# Fitting a nanobody to a reverse transcriptase-like protein

A tryptophan sits in a loop of our target, a reverse transcriptase-like protein, with positively charged side chains close by. Neighbouring helices and a strand complete the site.

Target sequence: MRLVLYADGAARGNPGPAGAGAVLYDEKGKLLAELAHPLGRATNNVAEYSALILGLEEAKRRGATAVDVRMDSLLVVQQMRGLWRIKHPGLVPLALRAGQLLASFPEREIHHVPREENSAADELSNRAIDEGEITA

Starting nanobody: QVQLQESGGGLVQPGGSLRLSCAASGFTVSGYTMSWVRQAPGEGREWVSDIIPFGGITFYADSVKGRFTIARDNVKNTLYLLMDSLKSDDTAVYYCARVDAVDDGEEPPGRHWGQGTQVTVSS

Backbone model:
């Protein structure tokens, strides 16, 4: 089963109130899950990685064997591709977890998309901040 | 001194298999993103596969997915490309490369290249 994952983190301040948003679709574009998770206070990049982890964990729970990740965070995409260094100590544990999850799928892809193509995940990350709710 | 030496290329029939090797010295392969890139006559370089030091995550170009496998042997400090179900379109010089990761906002990463090994798929 191949899933498409859109993930986005939001922070109001850096650090500031933060949230993770993720949306899962099947390969035909059918919506399978919408996830919103408040993060308390975090930096924007911590929120982006947290959203990636949130979505990958749900894809794994659903039994996905292939995942196509799309994010508007060029930093996360490039770091997961080994093209940019992971220098900040606060990101290292998150990058390790995200990498372990990515490696656990027999097939994986990760792509940068423009912000306007990631609006559903962006709305969820901001909803997570505003409402303080956890959606699984 | 960083050095990369490819070997294992040759002439093979369609449907055949080859294993390319890239012996590395001057650095530890497990510490870097390593790549295979190929170049057919008269064409630009085409990315084939990466292996990331972080968890050994692998990525493949669509044109080779399911047929090629990138691997590394940390004891021998060697990168491999296992090629199965070869097609005439796979004919190229194959290069291994070490990716020199950059800080965010910089130019694309630099690479240290090997000399290349010729793969020819011909009936």
């Amino acid at each position: 089963m191949r899933l498409v994952l859109y993930a986005d983190g939001a922070a109001r301040g850096n650090p500031g109130p933060a949230g993770a948003g993720a949306v899962l679709y099947d390969e035909k574009g059918k919506l399978l899950a919408e996830l919103a998770h408040p993060l308390g206070r975090a930096t924007n990049n911590v929120a982006e990685y947290s959203a990636l982890i949130l979505g990958l964990e749900e894809a794994k729970r659903r039994g996905a064997t292939a995942v196509d990740v799309r994010m508007d965070s060029l930093l996360v995409v490039q770091q997961m591709r080994g093209l940019w260094r992971i220098k900040h100590p606060g990101l290292v544990p998150l990058a390790l977890r995200a990498g372990q999850l990515l490696a656990s799928f027999p097939e994986r892809e990760i792509h940068h998309v423009p912000r306007e193509e990631n609006s559903a995940a962006d709305e969820l990350s901001n909803r997570a901040i505003d409402e303080g709710e956890i959606t699984a | 001194q960083v050095q990369l030496q490819e070997s294992g290329g040759g002439l093979v029939q369609p449907g055949g298999s080859l294993r390319l090797s890239c012996a590395a010295s001057g650095f530890t392969v497990s510490g870097y993103t390593m790549s295979w890139v190929r170049q057919a006559p008269g064409e630009g370089r085409e990315w084939v596969s990466d292996i990331i030091p972080f968890g050994g995550i692998t990525f493949y170009a669509d044109s080779v997915k399911g047929r090629f496998t990138i691997a590394r042997d940390n004891v021998k400090n060697t990168l491999y490309l296992l090629m199965d179900s070869l097609k005439s379109d796979d004919t190229a010089v194959y290069y291994c490369a070490r990716v020199d990761a950059v800080d965010d906002g910089e130019e694309p990463p630099g690479r240290h290249w090997g000399q290349g090994t010729q793969v020819t798929v011909s009936s």

The structures and binding effects here, however plausible, are computed rather than measured. Numbering is sequential along each chain and follows no antibody scheme.

The binder's CDR3 runs along the target loop around Trp84, while its CDR2 reaches from target Arg81 across a helix to Arg108. Each design edits the current lead, initially the starting nanobody.

## 1. V29I + I52T

Would V29I + I52T make a stronger or a weaker binder?

Prediction: Much weaker, it seems.

Binder Ile52 rests against target Arg81 and Gly82, while binder Val29 makes no lasting contact. The variant cannot be placed reliably on the target, so contacts cannot tell us which edit is responsible.

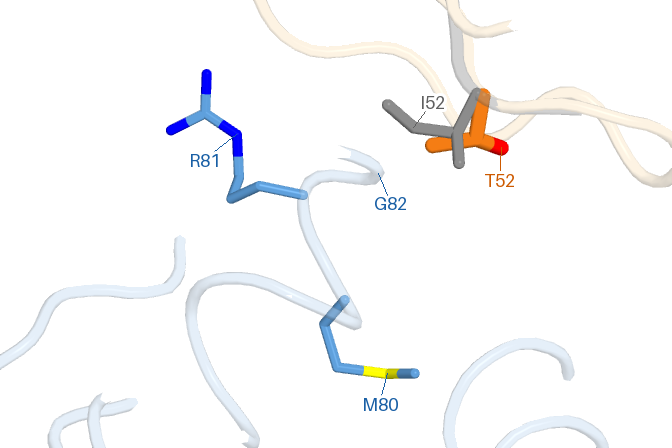
I52T is overlaid on the earlier pose near target Met80, Arg81 and Gly82, with the old side chain gray, the new orange and target residues blue. Throughout, dashed lines are the polar contacts of just the one model drawn; the text counts only contacts that most of the models share.

## 2. P53W + G55V

True or false: P53W + G55V binds about as well as the current lead?

Prediction: False; it binds far better and becomes the current lead.

Binder Gly55 only grazes target Ala103, whereas valine lies against target Gly99 and Gln100, plausibly filling space beside the helix. Neither residue at binder position 53 makes steady contact. Binder Phe54 trades target Gly99 for Ile86, and binder Thr33 loses a hydrogen bond. Neither edit can take sole credit.

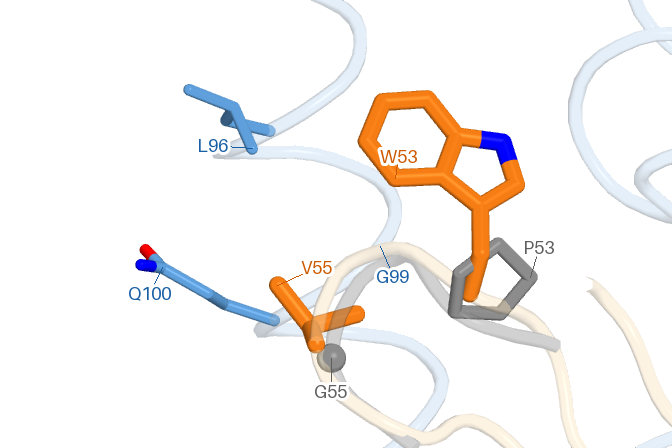
G55V and P53W are shown with target Leu96, Gly99 and Gln100.

## 3. G31D + D104E

Can you tell me whether binding gets worse or better with G31D + D104E?

Prediction: Better, most likely, and both edits carry forward.

Binder position 31 has no stable contact either way, and position 104 keeps touching target Trp84. Unedited binder Glu106 gains a salt bridge to target Arg85, so the benefit may be indirect.

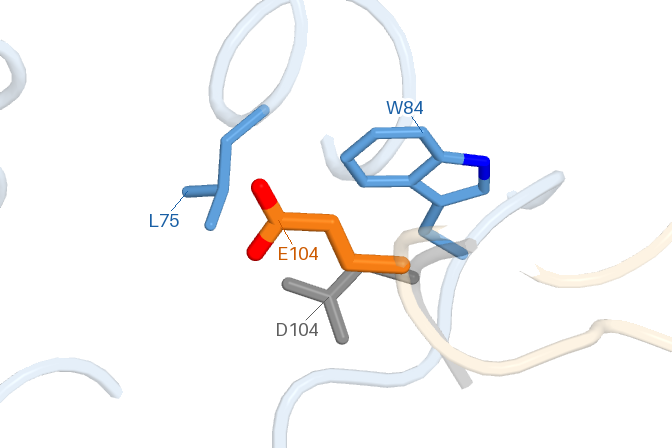
D104E is shown with target Leu75 and Trp84.

## 4. T33A + E104D

Is T33A + E104D likely to make the binder stickier?

Prediction: No, likely far less sticky.

In the current lead, binder Thr33 again hydrogen-bonds to the backbone of target Gly82. Alanine touches that glycine but has no hydroxyl to offer. Binder Asp104 still meets target Trp84, yet binder Glu106 loses its salt bridge. Both polar losses may contribute.

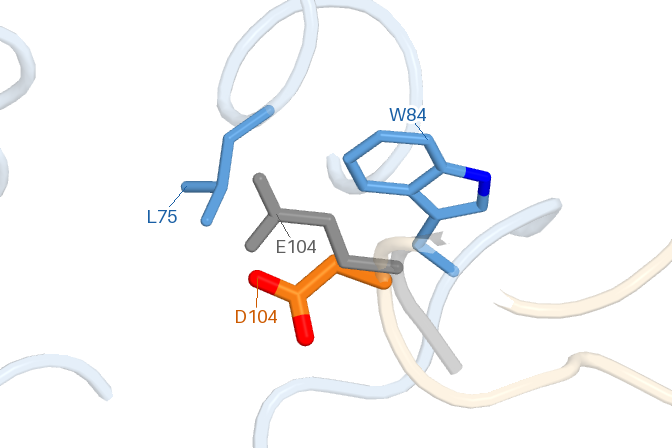
E104D is shown with target Leu75 and Trp84.

## 5. V102Y + P109A

Should we worry about what V102Y + P109A does to binding?

Prediction: Yes, binding is expected to worsen sharply.

Binder Val102 pairs its backbone with those of target Leu83 and Arg85, and binder Pro109 leans on that leucine. No trustworthy pose emerges for the variant. A bulky tyrosine, or the loss of proline's stiffness, might disturb the pairing.

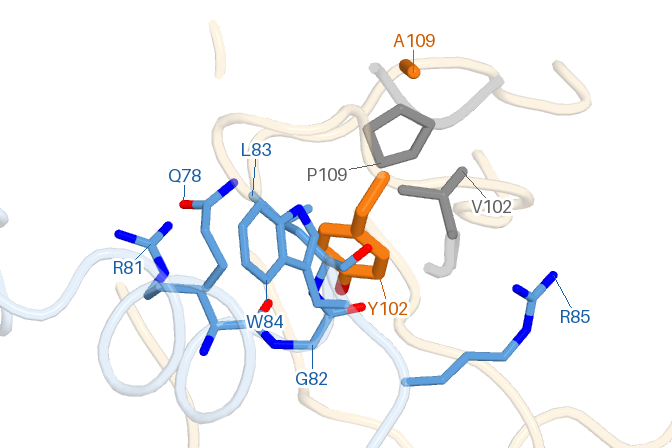
V102Y and P109A are overlaid on the earlier pose near target Leu83, Trp84 and Arg85.

## 6. I52L + F54Y

Should we prioritize I52L + F54Y when choosing binders to make?

Prediction: No; computed binding falls steeply.

Binder Leu52 keeps isoleucine's partners, target Arg81 and Gly82. Binder Phe54 nestles against target Met80 and Ile86, but tyrosine merely brushes target Gln79, Met80 and Ala95. Its hydroxyl may fit this greasy patch poorly, though the binder's Glu106 salt bridge also disappears.

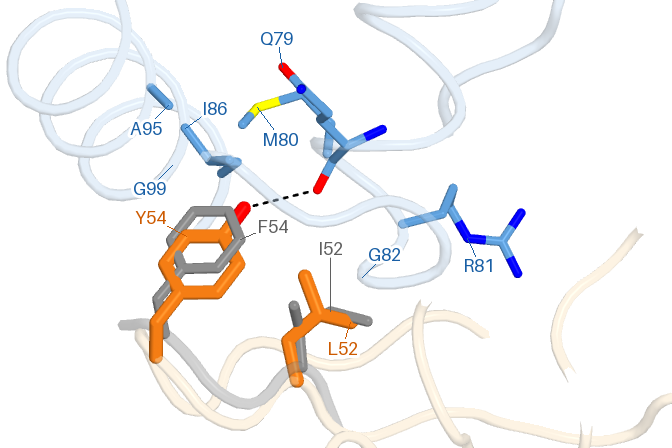
F54Y and I52L are shown with target Met80, Arg81, Gly82, Ile86 and Ala95.

## 7. D103Q + E104L

Would D103Q + E104L be a stronger or a weaker candidate?

Prediction: Far weaker, apparently.

Binder Asp103 forms salt bridges with target Arg85 and Lys87, which neutral glutamine hardly reaches. Binder Leu104 only skims target Trp84, and binder Glu106 loses its bridge. Removing two negative charges probably costs attraction to this positive loop.

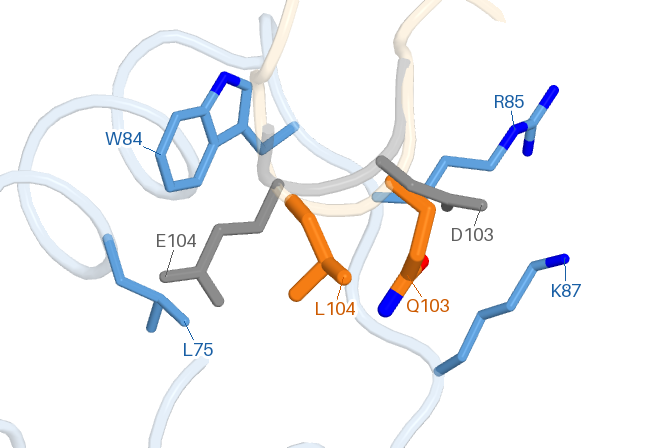
E104L and D103Q are shown with target Leu75, Trp84, Arg85 and Lys87.

## 8. T58V + D103R

T58V + D103R and the current lead bind about equally: true or false?

Prediction: False; the variant binds worse.

Binder Thr58 hydrogen-bonds to target Arg108 through both backbone and side chain; valine keeps only the backbone bond. Binder Arg103 gives up aspartate's salt bridges and puts a positive charge beside target Arg85, where repulsion is plausible.

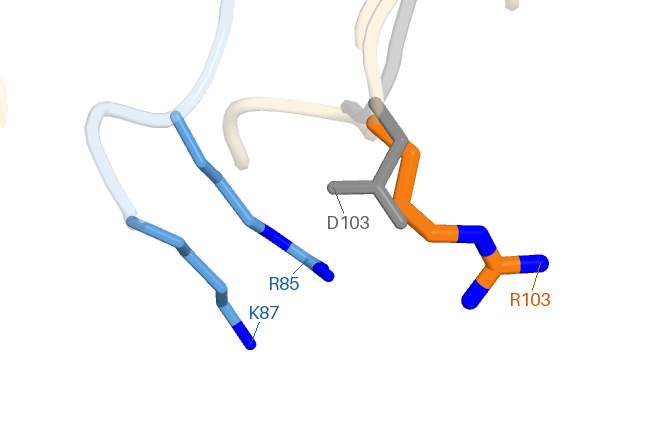
D103R is shown with target Arg85 and Lys87.

## 9. T33E + T58S

Does binding get worse or better with T33E + T58S?

Prediction: Much worse, most likely.

The binder's two threonines hydrogen-bond to target Gly82 and Arg108, respectively. The variant's placement is uncertain, leaving us only chemistry: serine retains a hydroxyl, whereas glutamate is longer and, when charged, cannot donate a side-chain hydrogen bond. That makes T33E the likelier cause, though unproven.

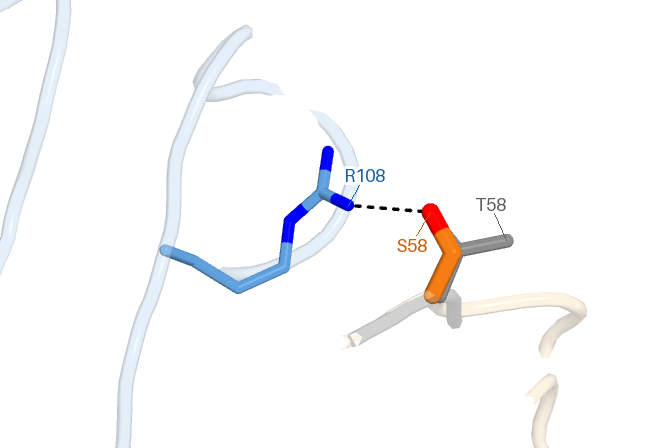
T58S is shown with target Arg108.

## 10. V102I + E104W

Will V102I + E104W make the nanobody stickier toward its target?

Prediction: No, probably much less sticky.

Binder Val102 and Glu104 lie along the target loop, from Leu83 to Arg85. Both edits add bulk and one removes a charge, which may spoil that fit. Without a dependable pose for the variant, this remains a guess.

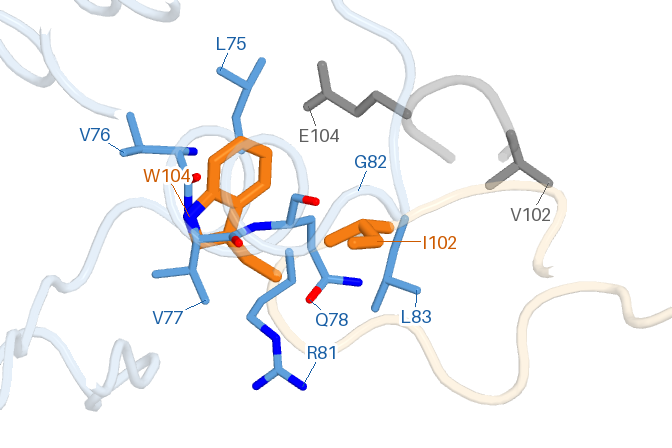
V102I and E104W are overlaid on the earlier pose near target Leu75, Gln78, Arg81 and Leu83.

## 11. I52T + I57V

Should we worry about what I52T + I57V does to binding?

Prediction: No, it should enhance binding, and it becomes the current lead.

Both smaller side chains keep their target partners: Arg81 and Gly82 for Thr52, Gly99 and Arg108 for Val57. Binder Trp53 now settles against target Gly82 and Ile86, and binder Val55 reaches target Leu96. Trimming may let CDR2 sit closer.

Remember that I52T also appears in design 1, with a different partner edit and background. A pair's outcome is no verdict on either member.

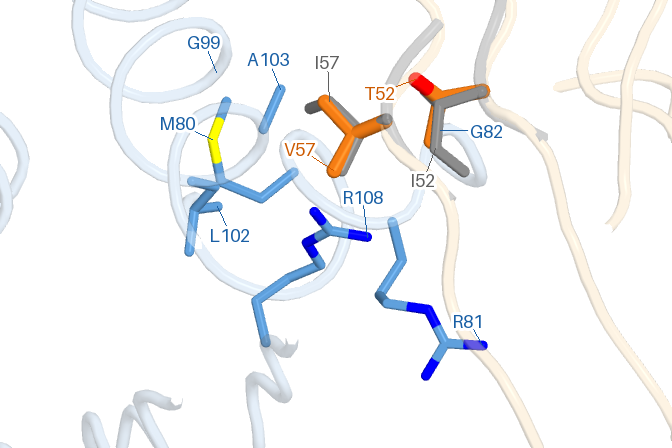
I57V and I52T are shown with target Arg81, Gly82, Gly99 and Arg108.

## 12. W53S + A101G

Does W53S + A101G deserve priority among binders to make?

Prediction: No; modelled binding falls.

Binder Ser53 loses tryptophan's hold on target Gly82 and Ile86. Binder Gly101 keeps its backbone bond to target Arg85 but lacks alanine's contact with target Trp84. Binder Phe54 and Val55 also shed contacts, suggesting that less nonpolar surface is buried.

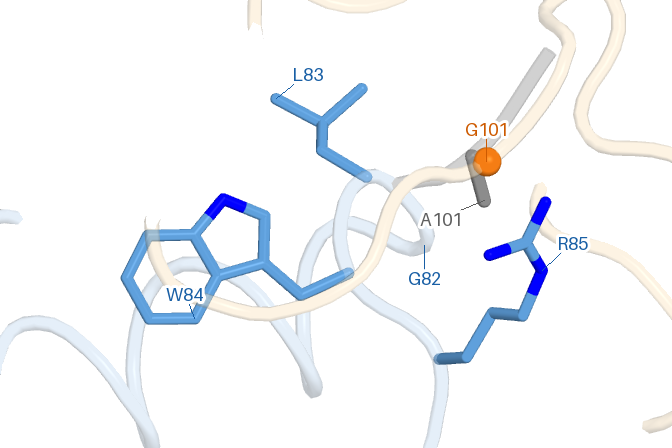
A101G is shown with target Gly82, Leu83, Trp84 and Arg85.

## 13. D50Q + W53F

Would D50Q + W53F give a stronger or a weaker binder?

Prediction: Weaker, it seems.

Binder Asp50 forms a salt bridge with target Arg81, whereas glutamine hydrogen-bonds to that residue's backbone. The smaller ring at binder position 53 keeps target Gly82 but misses Ile86. Either loss could explain the decline.

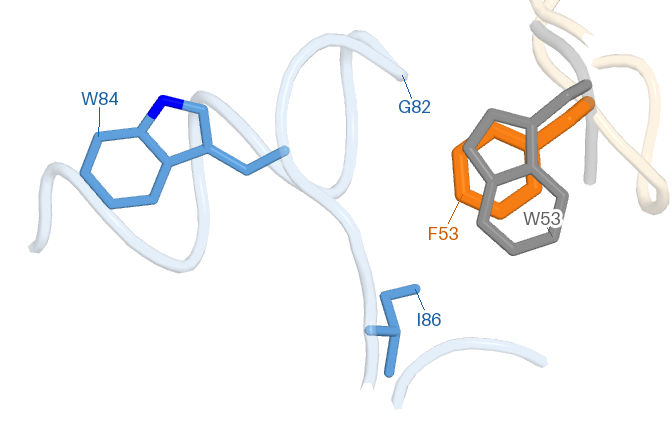
W53F is shown with target Gly82, Trp84 and Ile86.

## 14. D103T + P109Y

True or false: D103T + P109Y roughly matches the current lead in binding?

Prediction: False; it binds worse.

Binder Thr103 touches target Lys87 but cannot form aspartate's salt bridges. Binder Tyr109, like proline, rests on target Leu83. Binder Glu104 gains contact with target Leu75, while CDR2 loses some packing. The missing charge is a reasonable suspect, although no design edits position 103 alone.

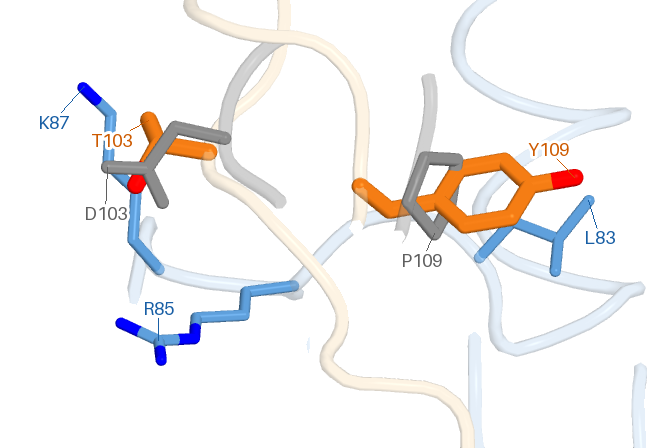
D103T and P109Y are shown with target Leu83, Arg85 and Lys87.

## 15. T33Y + F59P

Can you say whether binding gets worse or better with T33Y + F59P?

Prediction: Far worse, most likely.

Binder Phe59 spreads across target Arg81, Arg108, Glu109 and Ile110, and binder Thr33 bonds to target Gly82. The variant yields no convincing complex. Proline presumably cannot cover the same surface and may bend the backbone, while tyrosine may crowd the target loop.

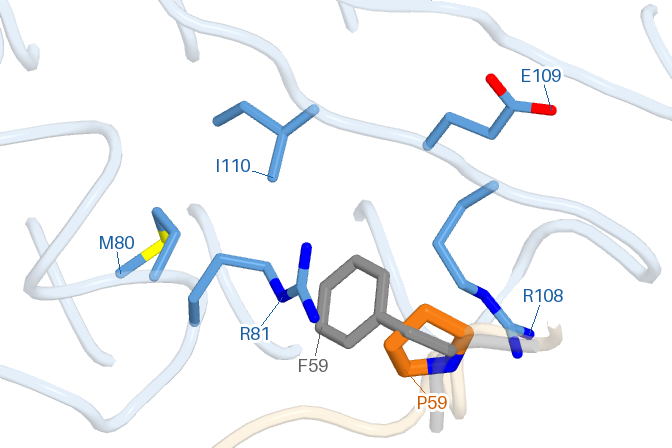
F59P is overlaid on the earlier pose near target Arg81, Arg108, Glu109 and Ile110.

## What does this target want?

Design 11 is the best overall and is predicted to bind far better than the start. It carries G31D + I52T + P53W + G55V + I57V + D104E, and its interface is modelled with confidence.

Final sequence: QVQLQESGGGLVQPGGSLRLSCAASGFTVSDYTMSWVRQAPGEGREWVSDITWFVGVTFYADSVKGRFTIARDNVKNTLYLLMDSLKSDDTAVYYCARVDAVDEGEEPPGRHWGQGTQVTVSS

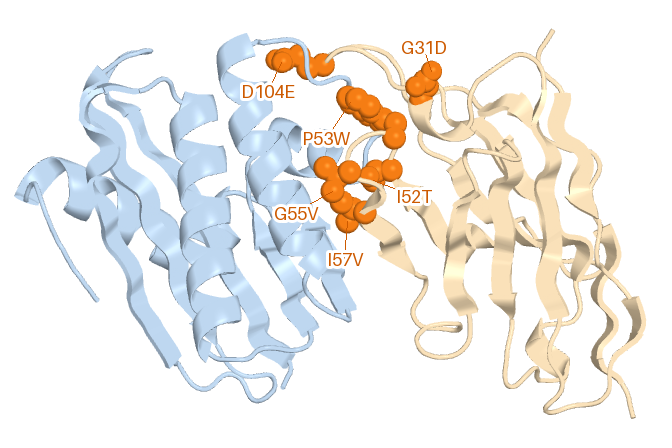
The whole final complex shows the target in pale blue, the binder in pale orange and side chains that differ from the start as orange spheres.

Because edits come in pairs, preferences at single positions are inferences. The predictions favor acidic binder residues facing the target's positive charges: Asp50 opposite Arg81, and Asp103 opposite Arg85 and Lys87. They also favor the hydroxyls of binder Thr33 and Thr58, and a CDR3 in which Ala101, Val102, Glu104 and Pro109 follow the target loop.

In CDR2, they favor aromatic Trp53 and Phe54 at target Ile86, Phe59 across the target strand, and compact, branched Thr52, Val55 and Val57 among them. They argue against neutralizing or reversing the acids, adding bulk along CDR3, replacing Thr33, shrinking Trp53 or Phe59, and giving Phe54 a hydroxyl.